Antibody Fv variants against UPF0102 protein SAMN05216578_11261

The starting design is an antibody Fv, a heavy and a light variable domain, set against a largely helical patch of UPF0102 protein SAMN05216578_11261 from Gammaproteobacteria. Every verdict on binding comes from a prediction, and the structures too are computed rather than measured.

Target sequence: MVSGRRTLRQISGDQAERHAEQLLLGAGMRLLARNYRCKQGELDLVMRDADTVVFVEVRYRRRDLWGDAAETVDWRKQKRVIAAAHHYLLTHPHLANQPCRFDVIAAIGDPADPASYRWLREAFTC

Starting design: VH: EVQLVQSGAEVKKPGASVKVSCKASGYTSTYYTMHWVRQAPGQGLEWIGYIVSDDGITTYRRKFQGRVTMTADTSTSTVYMELSSLRSEDTAVYYCARIDVDSDDLSGLYYWGQGTLVTVSS VL: DVQVTQSPSSLSASVGDRVTITCRSSQSLLLFNIFNLLSWYLHKPGKAPQLLIYEASNRASGVPDRFSGSGSGTDFTLTISSLQPEDFATYYCQQYLGDIRTFGQGTKVEIK

Structure prediction before any mutation:
């Protein structure tokens, strides 16, 4: 893949994020932000579920990829997600009094297949 | 470097209004929340409220509710705070302040304006 | 609103002294069980306030390492390990949990 083009993994990850967003919109949530980034971390999606602010991590793995010590990688990603959520609320203080939670959308296999998606509500607590 | 430059000192009579401006310059994110803080003579720091620049959403401390209005002009990177029905106890130095994503100081009010003295006297 | 109360209201100290200021919050300031949303400021007459400490214990950029913050939940401390002439000022804690900010009443540090 040349510079300026996405890899097959990046294309599949982007598709998984779009599908995750559509799944959450279909459940009646509203989108607040996509791909929110700060120096300490990032958020794949920020959604509103009624009065609750929902910070969403989208995880995608192809079935042919070897699983490794995902706990170590997951903890580093979780720290970045929590740091980005903190930053998001500091820059959007009008949302800071609302309930919040962290959800995970996990997709394994074909990102175009709705059956590949699992929504883990409140996957880790505030 | 981010700088916050406020409008100059004002002298007002009781019952009048004052509008203080705060212009941001430097390496500034287009999205920001601007806070206003004042200090009356012999008093401590008092937080007034904030405005979220892109949405125009405001929150004011309850004692100022109904007398303070904050607005933003994102095209000029300027925020305004207007305080109406002025009283002598509103005599204070008024500061704008913000956090910003471009520094290591992510959660504290790191950038402060120089302050604007508002004097309310008969 | 969350209230924060500083102690002492004032103190006298000499250059080289260790100075400790406390801040007590009416509610826990802990966000996500990780971030203690309390900051410390230095303020001198005629100057804008200066951020010293954010998130209870992190020094802001440009702040000398003689300033340190500690504490969690409801009880917080600012320590100046060896007071310098430029440190005679009024110090404020500020809570920033949620959408409201509250400053403590201030602690004036005066030369003995």
């Amino acid at each position: 893949m040349v510079s300026g083009r996405r890899t097959l993994r990046q294309i599949s990850g982007d598709q998984a994020e779009r599908h995750a967003e559509q799944l959450l919109l279909g459940a009646g949530m509203r989108l607040l932000a996509r791909n929110y980034r700060c120096k300490q971390g990032e958020l794949d999606l920020v959604m509103r579920d009624a009065d609750t602010v929902v910070f969403v991590e989208v995880r995608y793995r192809r079935r042919d990829l070897w699983g490794d010590a995902a706990e170590t990688v997951d903890w580093r990603k979780q720290k970045r997600v929590i740091a980005a959520a903190h930053h998001y609320l500091l820059t959007h203080p009008h949302l800071a009094n609302q309930p919040c939670r962290f959800d995970v959308i996990a997709a394994i296999g074909d990102p175009a297949d709705p059956a590949s998606y699992r929504w883990l509500r409140e996957a880790f607590t505030c | 470097e981010v700088q916050l430059v406020q409008s100059g000192a004002e002298v007002k009579k009781p019952g009048a209004s004052v509008k203080v401006s705060c212009k941001a310059s430097g390496y500034t994110s287009t999205y920001y929340t601007m806070h206003w803080v004042r200090q009356a003579p012999g008093q401590g720091l008092e937080w007034i409220g904030y405005i979220v620049s892109d949405d125009g959403i405001t929150t004011y401390r309850r004692k100022f509710q109904g007398r303070v209005t904050m607005t933003a002009d994102t095209s000029t990177s300027t925020v305004y705070m207007e305080l109406s029905s002025l009283r002598s106890e509103d005599t204070a130095v008024y500061y704008c302040a913000r956090i910003d994503v471009d520094s290591d100081d992510l959660s504290g009010l790191y950038y402060w304006g120089q302050g604007t003295l508002v004097t309310v006297s008969s | 609103d969350v209230q924060v109360t500083q102690s002492p209201s004032s103190l006298s100290a000499s250059v080289g002294d260790r100075v400790t200021i406390t801040c007590r919050s009416s509610q826990s300031l802990l966000l996500f069980n990780i971030f203690n949303l309390l900051s410390w400021y230095l303020h001198k007459p005629g100057k804008a306030p200066q951020l010293l400490i954010y998130e209870a214990s992190n020094r802001a950029s440009g702040v000398p390492d003689r300033f340190s913050g500690s504490g969690s939940g409801t009880d917080f401390t600012l320590t100046i390990s060896s007071l310098q002439p430029e440190d005679f000022a009024t110090y404020y804690c500020q809570q920033y949990l949620g959408d409201i900010r509250t400053f403590g009443q201030g602690t004036k540090v005066e030369i003995k």

Numbering runs sequentially along each chain and follows no antibody scheme. Binder residues are marked heavy or light, and all others belong to the target.

In CDR-L1, light F32 lies against target I82, A85, H86, L89, C100, F102 and C126. Light I34 and F35 meet target I82, while light L31, F35 and L37 gather around target H86, which hydrogen bonds to light E55. Light Y96 and heavy I99 and S107 cover target L90. Heavy Y31, T33, Y50 and I57 follow the target from T91 to H94. In the target's loops, N97 hydrogen bonds to light D99, and K39 to the backbone of heavy D102.

Each variant is built on, and compared with, the best design so far, called the parent.

Heavy Y31N + heavy I99L + light L37A ranks about level with the parent. Heavy Y31 rests on target T91 and H92 and hydrogen bonds to both, whereas the shorter asparagine only grazes H92. Leucine at heavy 99 covers target L90 as isoleucine does, and alanine at light 37 no longer reaches target H86. Either the lost contacts are worth little or the swaps offset one another. None is kept.

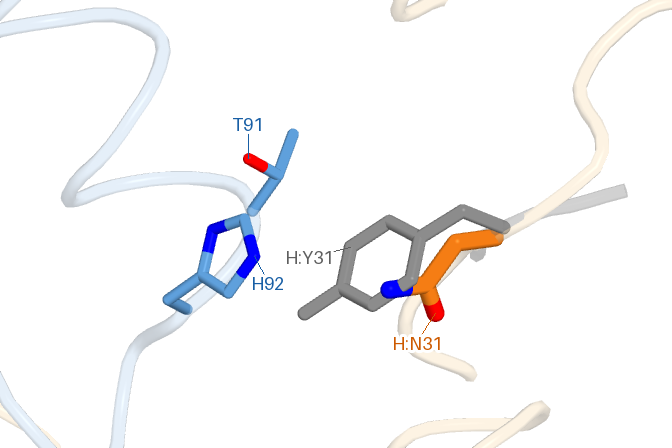
Heavy Y31N beside target T91 and H92, with the old side chain in gray, the new one in orange and the target's residues in blue. The close-ups each come from a single predicted structure, whose polar contacts are dashed; a bond that most other predictions lack is treated as absent in the text.

Light F35Q is predicted to weaken binding greatly. In the parent, the phenylalanine ring lies on target I82 and H86; with glutamine, the Fv has no reliable placement. A flexible polar amide is probably a poor substitute for a flat hydrophobic face on this part of the helix. The parent stays.

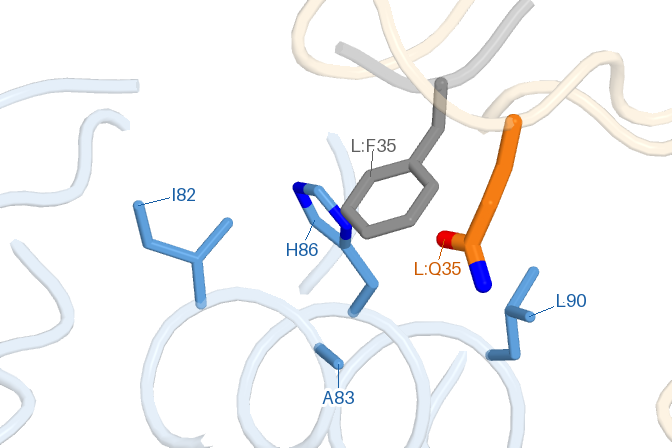
Light F35Q with target I82, A83, H86 and L90.

Heavy V101E ranks lower and is dropped. This CDR-H3 valine has no consistent contact with the target, and the variant's pose is uncertain, so the contacts do not explain the loss. An added negative charge in an already acidic loop might alter its shape, but that is conjecture.

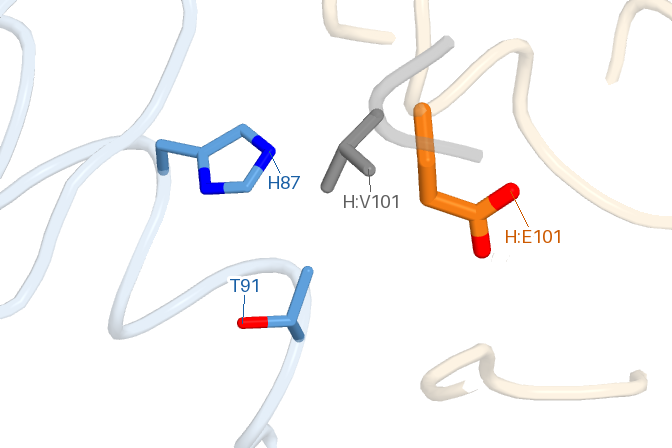
Heavy V101E shown with target H87 and T91.

With heavy Y50D + heavy L106Y + light L37F, predicted affinity decreases sharply. No dependable pose emerges, leaving only the parent's contacts to reason from. Heavy Y50 leans on target P93 and hydrogen bonds to the backbone of H94, a combination that a short aspartate is unlikely to reproduce. The other swaps add aromatic bulk where heavy L106 skims target Q40, H87 and L90, and where light L37 meets target H86. Any of them could be responsible, and all are set aside.

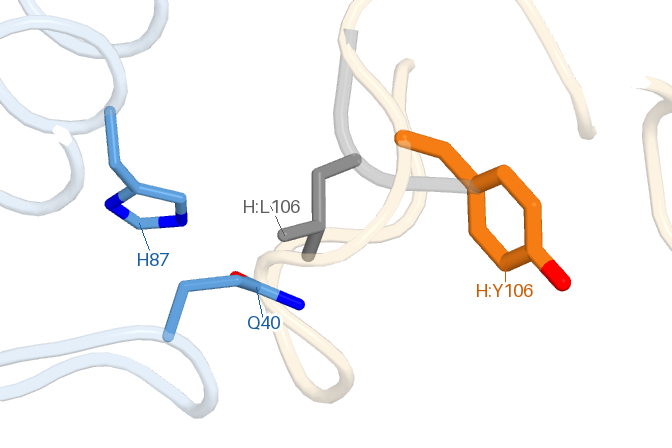
Heavy L106Y near target Q40 and H87, with the variant overlaid on the parent's pose.

Light F35I + light L37I + light D99E comes out far behind in the prediction. The isoleucines put beta-branched side chains where a ring and a leucine sit against target H86. Glutamate lengthens the CDR-L3 side chain that hydrogen bonds to target N97. Each swap preserves broad chemical character, which suggests that shape or reach matters somewhere among them, but the complex is too uncertain to show where. The starting design remains the parent.

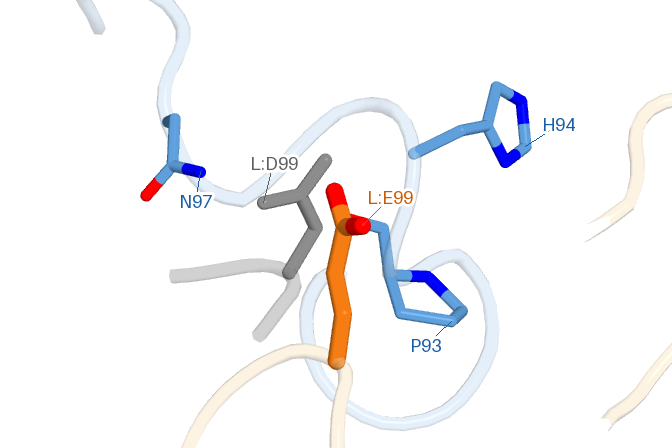
Light D99E alongside target P93, H94 and N97.

Heavy Y31N + heavy D54K + heavy L106A is predicted to strengthen binding. Asparagine at heavy 31 again gives up the tyrosine's hydrogen bonds to target T91 and H92. Heavy 54, in CDR-H2, reverses its charge without engaging the target in either form. Alanine at heavy 106 loses a faint contact with target Q40 and still brushes H87 and L90. These contacts do not account for the gain. Less crowding or a more suitable overall charge might, but no single swap can take the credit. All three carry forward in the new parent.

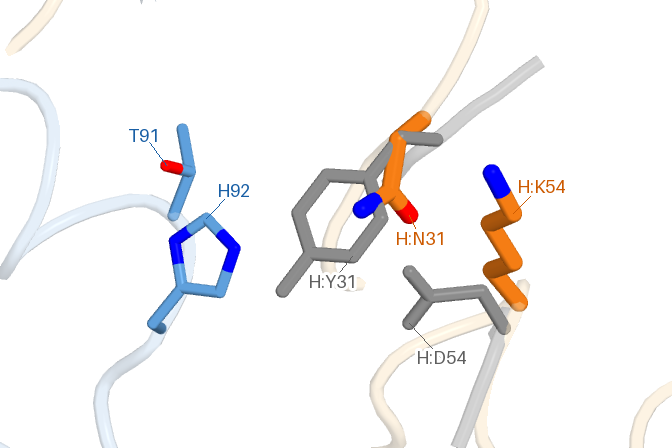
Heavy Y31N and heavy D54K, with target T91 and H92.

Heavy V52Y + heavy D102E + light G98A ranks far lower than this parent and is not kept. The replaced residues only just reach the target: heavy V52 at P93 and H94, heavy D102 now at K39, and light G98 at A96 and N97. The variant cannot be placed with confidence. Tyrosine may be too large for the space, or CDR-L3 may need the backbone freedom of glycine, and the longer acid cannot be ruled out either.

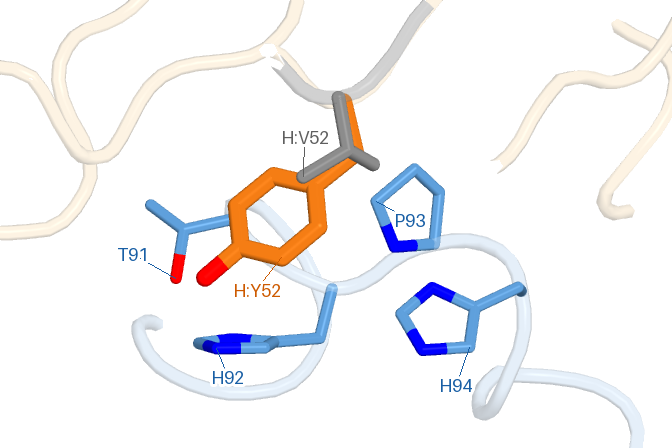
Heavy V52Y superimposed on the parent's pose, with target T91, H92, P93 and H94.

For heavy T33S + light F32Y + light D99S, the prediction is much weaker binding, with no trustworthy pose. Tyrosine adds a hydroxyl to the ring nestled among target I82, L89, C100, F102 and their neighbours, and burying a polar group there could be costly. The serines, however, also trim heavy T33, which rests on target P93, and light D99, which bonds to target N97. The cause is unresolved and the parent stands.

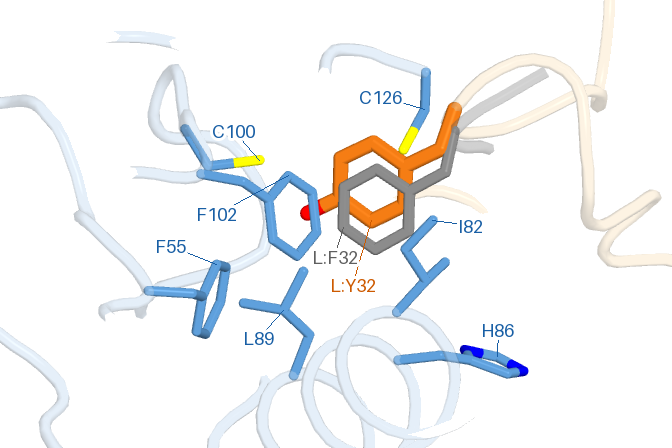
Light F32Y placed on the parent's pose among target F55, I82, H86, L89, C100, F102 and C126.

With heavy T33V, predicted affinity increases. Valine has nearly the shape of threonine, with a methyl in place of the hydroxyl. In the parent, this CDR-H1 threonine sits on target P93 but lacks the hydrogen bond to the T91 backbone seen in the starting design. Valine presses against both T91 and P93. The likely benefit is that a polar group with no target partner becomes useful nonpolar surface. This variant becomes the parent.

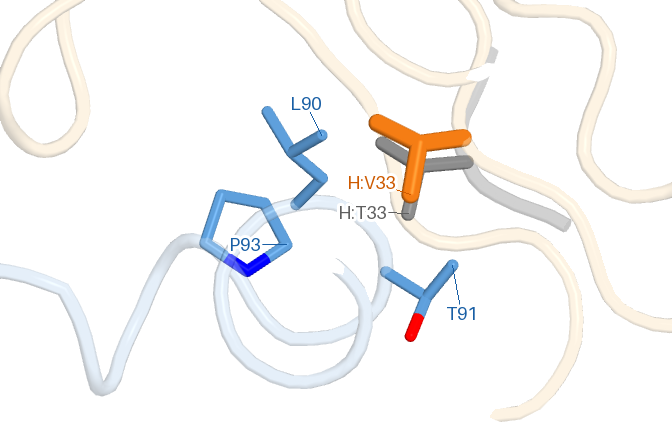
Heavy T33V next to target L90, T91 and P93.

Light F35R falls far behind in the prediction and is discarded. The parent's ring covers target I82, A83 and H86, while the arginine variant finds no convincing position. Arginine is large, but also charged and flexible. Taken with the glutamine result, this suggests that the site needs a hydrophobic face and that size alone is not enough.

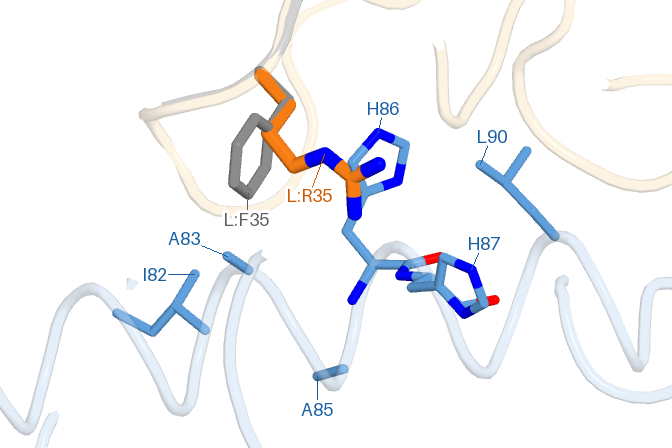
Light F35R overlaid on the parent's pose, with target I82, A83, A85, H86, H87 and L90.

Heavy S103W leaves predicted affinity about where it is. The CDR-H3 serine makes glancing contact with target K39 and Q40, and tryptophan, for all its surface, merely brushes Q40. The position appears to lie on the rim, with room for a large ring but no pocket to reward one. Serine stays.

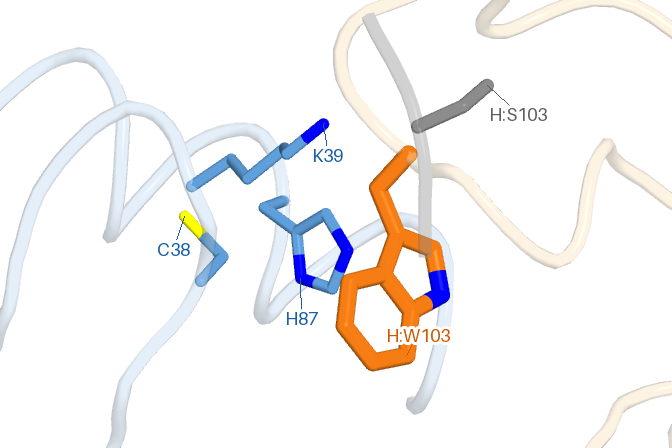
Heavy S103W with target C38, K39 and H87.

Light E55Q is predicted to weaken binding. The CDR-L2 glutamate hydrogen bonds to target H86, whereas glutamine stays against the histidine without that bond. Since the side chains are almost the same size, the loss points to the carboxylate, a strong acceptor for a histidine NH. The parent keeps its glutamate.

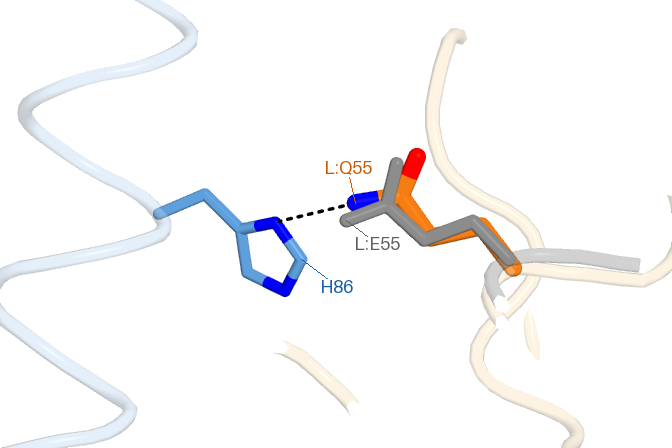
Light E55Q beside target H86.

Light N33S ties, roughly, with the parent in the prediction. The asparagine lies against target C126 and hydrogen bonds to its backbone, while the shorter serine hardly reaches it. Elsewhere, the backbone of heavy D102 regains its hydrogen bond to target K39. The C126 bond may be worth little, or the changes may balance. The swap is not adopted.

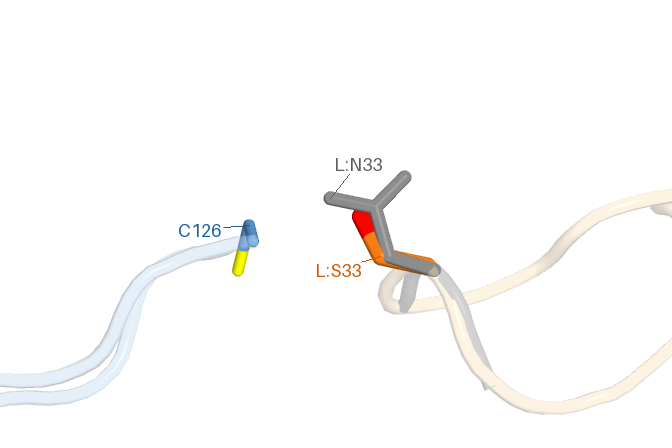
Light N33S next to target C126.

Light D99L ranks far lower. Aspartate fits against target N97 and hydrogen bonds to it through both backbone and side chain. Leucine branches in a similar way, but its side chain cannot hydrogen bond, and the variant has no well-defined pose. Target N97 seems to need a polar partner. The parent is unchanged.

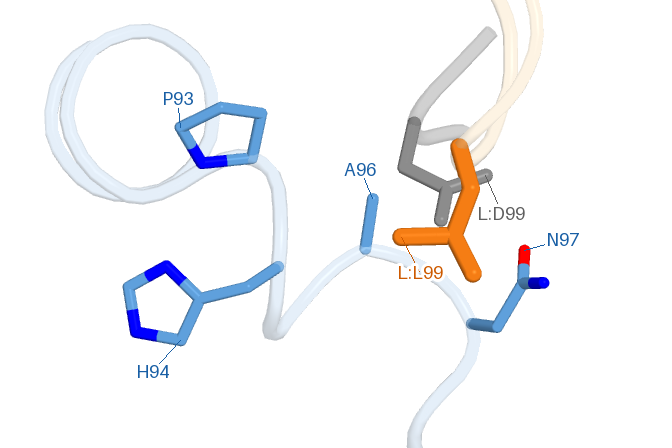
Light D99L with target P93, H94, A96 and N97.

Heavy S103Q makes no clear difference to predicted binding. In place of serine's slight contacts with target K39 and Q40, the glutamine residue forms a backbone hydrogen bond to K39. An exposed bond competes with water, which may be why it adds so little. As with tryptophan, the position looks tolerant, and serine is retained.

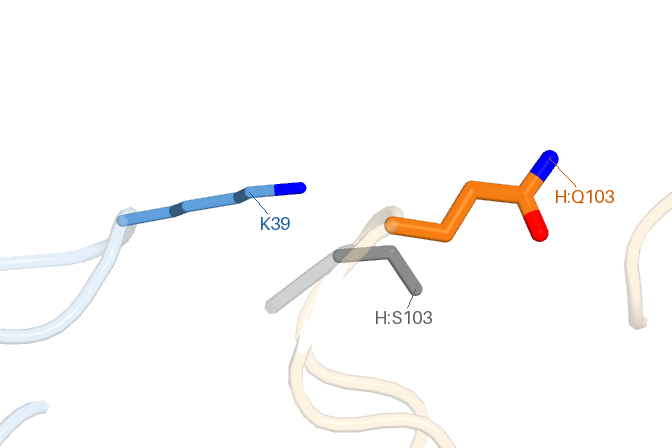
Heavy S103Q near target K39.

Heavy V33T + heavy A106L + light N33R brings a large decrease in predicted affinity. Threonine at heavy 33 keeps target P93 but loses T91, undoing a swap that is favorable on its own, so it probably explains part of the drop. Leucine at heavy 106 now lies against target H87, where the parent's alanine has no lasting contact. Arginine at light 33 gives up the bond to the target C126 backbone and only skirts T125 and C126. The added H87 contact does not rescue the combination, and the parent stays.

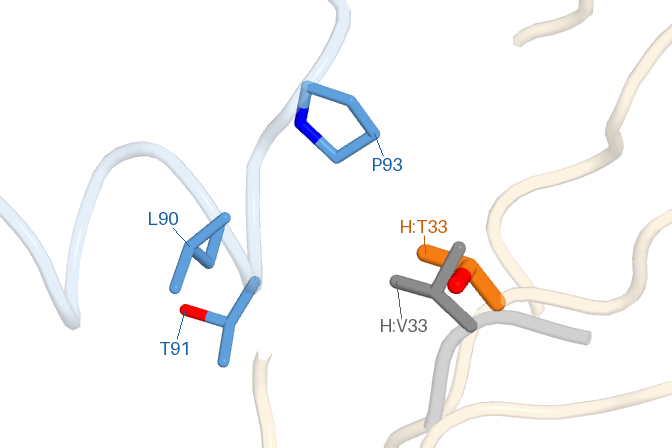
Heavy V33T alongside target L90, T91 and P93.

Light D99T comes out about even in the prediction. Threonine preserves the backbone and side-chain hydrogen bonds to target N97 and also leans on H94, while heavy V52 loses the packing it has against target P93 in the parent. Set beside the leucine result, this suggests that light 99 needs hydrogen bonding at short reach more than it needs a negative charge. Aspartate is retained.

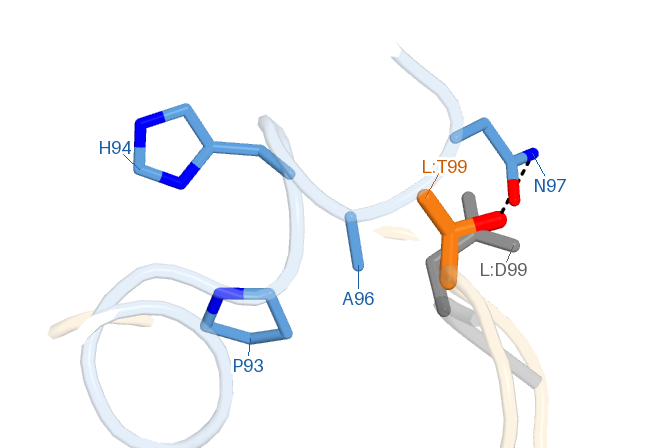
Light D99T among target P93, H94, A96 and N97.

The best design of the series is the starting Fv with heavy Y31N + heavy T33V + heavy D54K + heavy L106A and an unchanged light chain. It ranks far higher than the start, and its interface is predicted with moderate confidence.

Final design: VH: EVQLVQSGAEVKKPGASVKVSCKASGYTSTNYVMHWVRQAPGQGLEWIGYIVSKDGITTYRRKFQGRVTMTADTSTSTVYMELSSLRSEDTAVYYCARIDVDSDDASGLYYWGQGTLVTVSS VL: DVQVTQSPSSLSASVGDRVTITCRSSQSLLLFNIFNLLSWYLHKPGKAPQLLIYEASNRASGVPDRFSGSGSGTDFTLTISSLQPEDFATYYCQQYLGDIRTFGQGTKVEIK

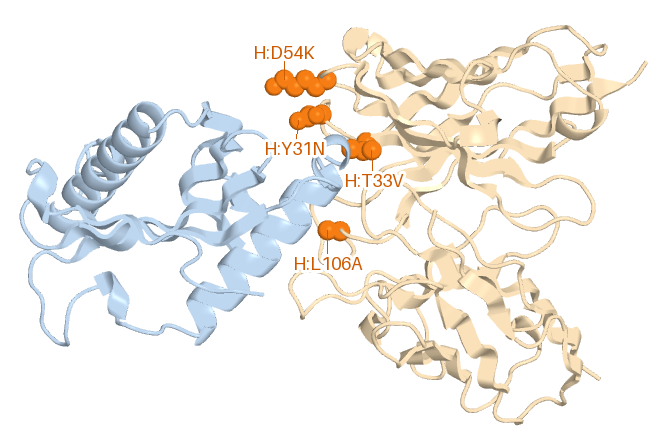
The whole final complex, with the target in pale blue, the binder in pale orange and the side chains that differ from the start as orange spheres.

Against this target, the predictions favor hydrophobic cover along the helix from I82 to L90, supported by well-placed polar partners. Light F35 suits a nonpolar ring over target I82, A83 and H86. Light F32 occupies the mostly hydrophobic site by target L89, C100 and F102, although no single swap isolates its contribution. Light L31, I34, L37 and Y96, with heavy I99, complete the cover. Target H86 is best matched by a carboxylate at light 55, and target N97 by a short hydrogen-bonding residue at light 99, either aspartate or threonine. Around target T91, P93 and H94, the favored arrangement is a small nonpolar valine at heavy 33, accompanied by heavy Y50, V52 and I57.

Smaller residues at heavy 31 and 106 with lysine at heavy 54 are favored only as a set. Heavy 103 tolerates tryptophan or glutamine, and light 33 tolerates serine, without predicted gain. The predictions argue against a polar or charged residue at light 35, leucine at light 99, a neutral amide at light 55 and glutamate at heavy 101. Bulkier aromatics at light 32, light 37, heavy 52 or heavy 106 also call for caution, though that evidence comes only from combined swaps.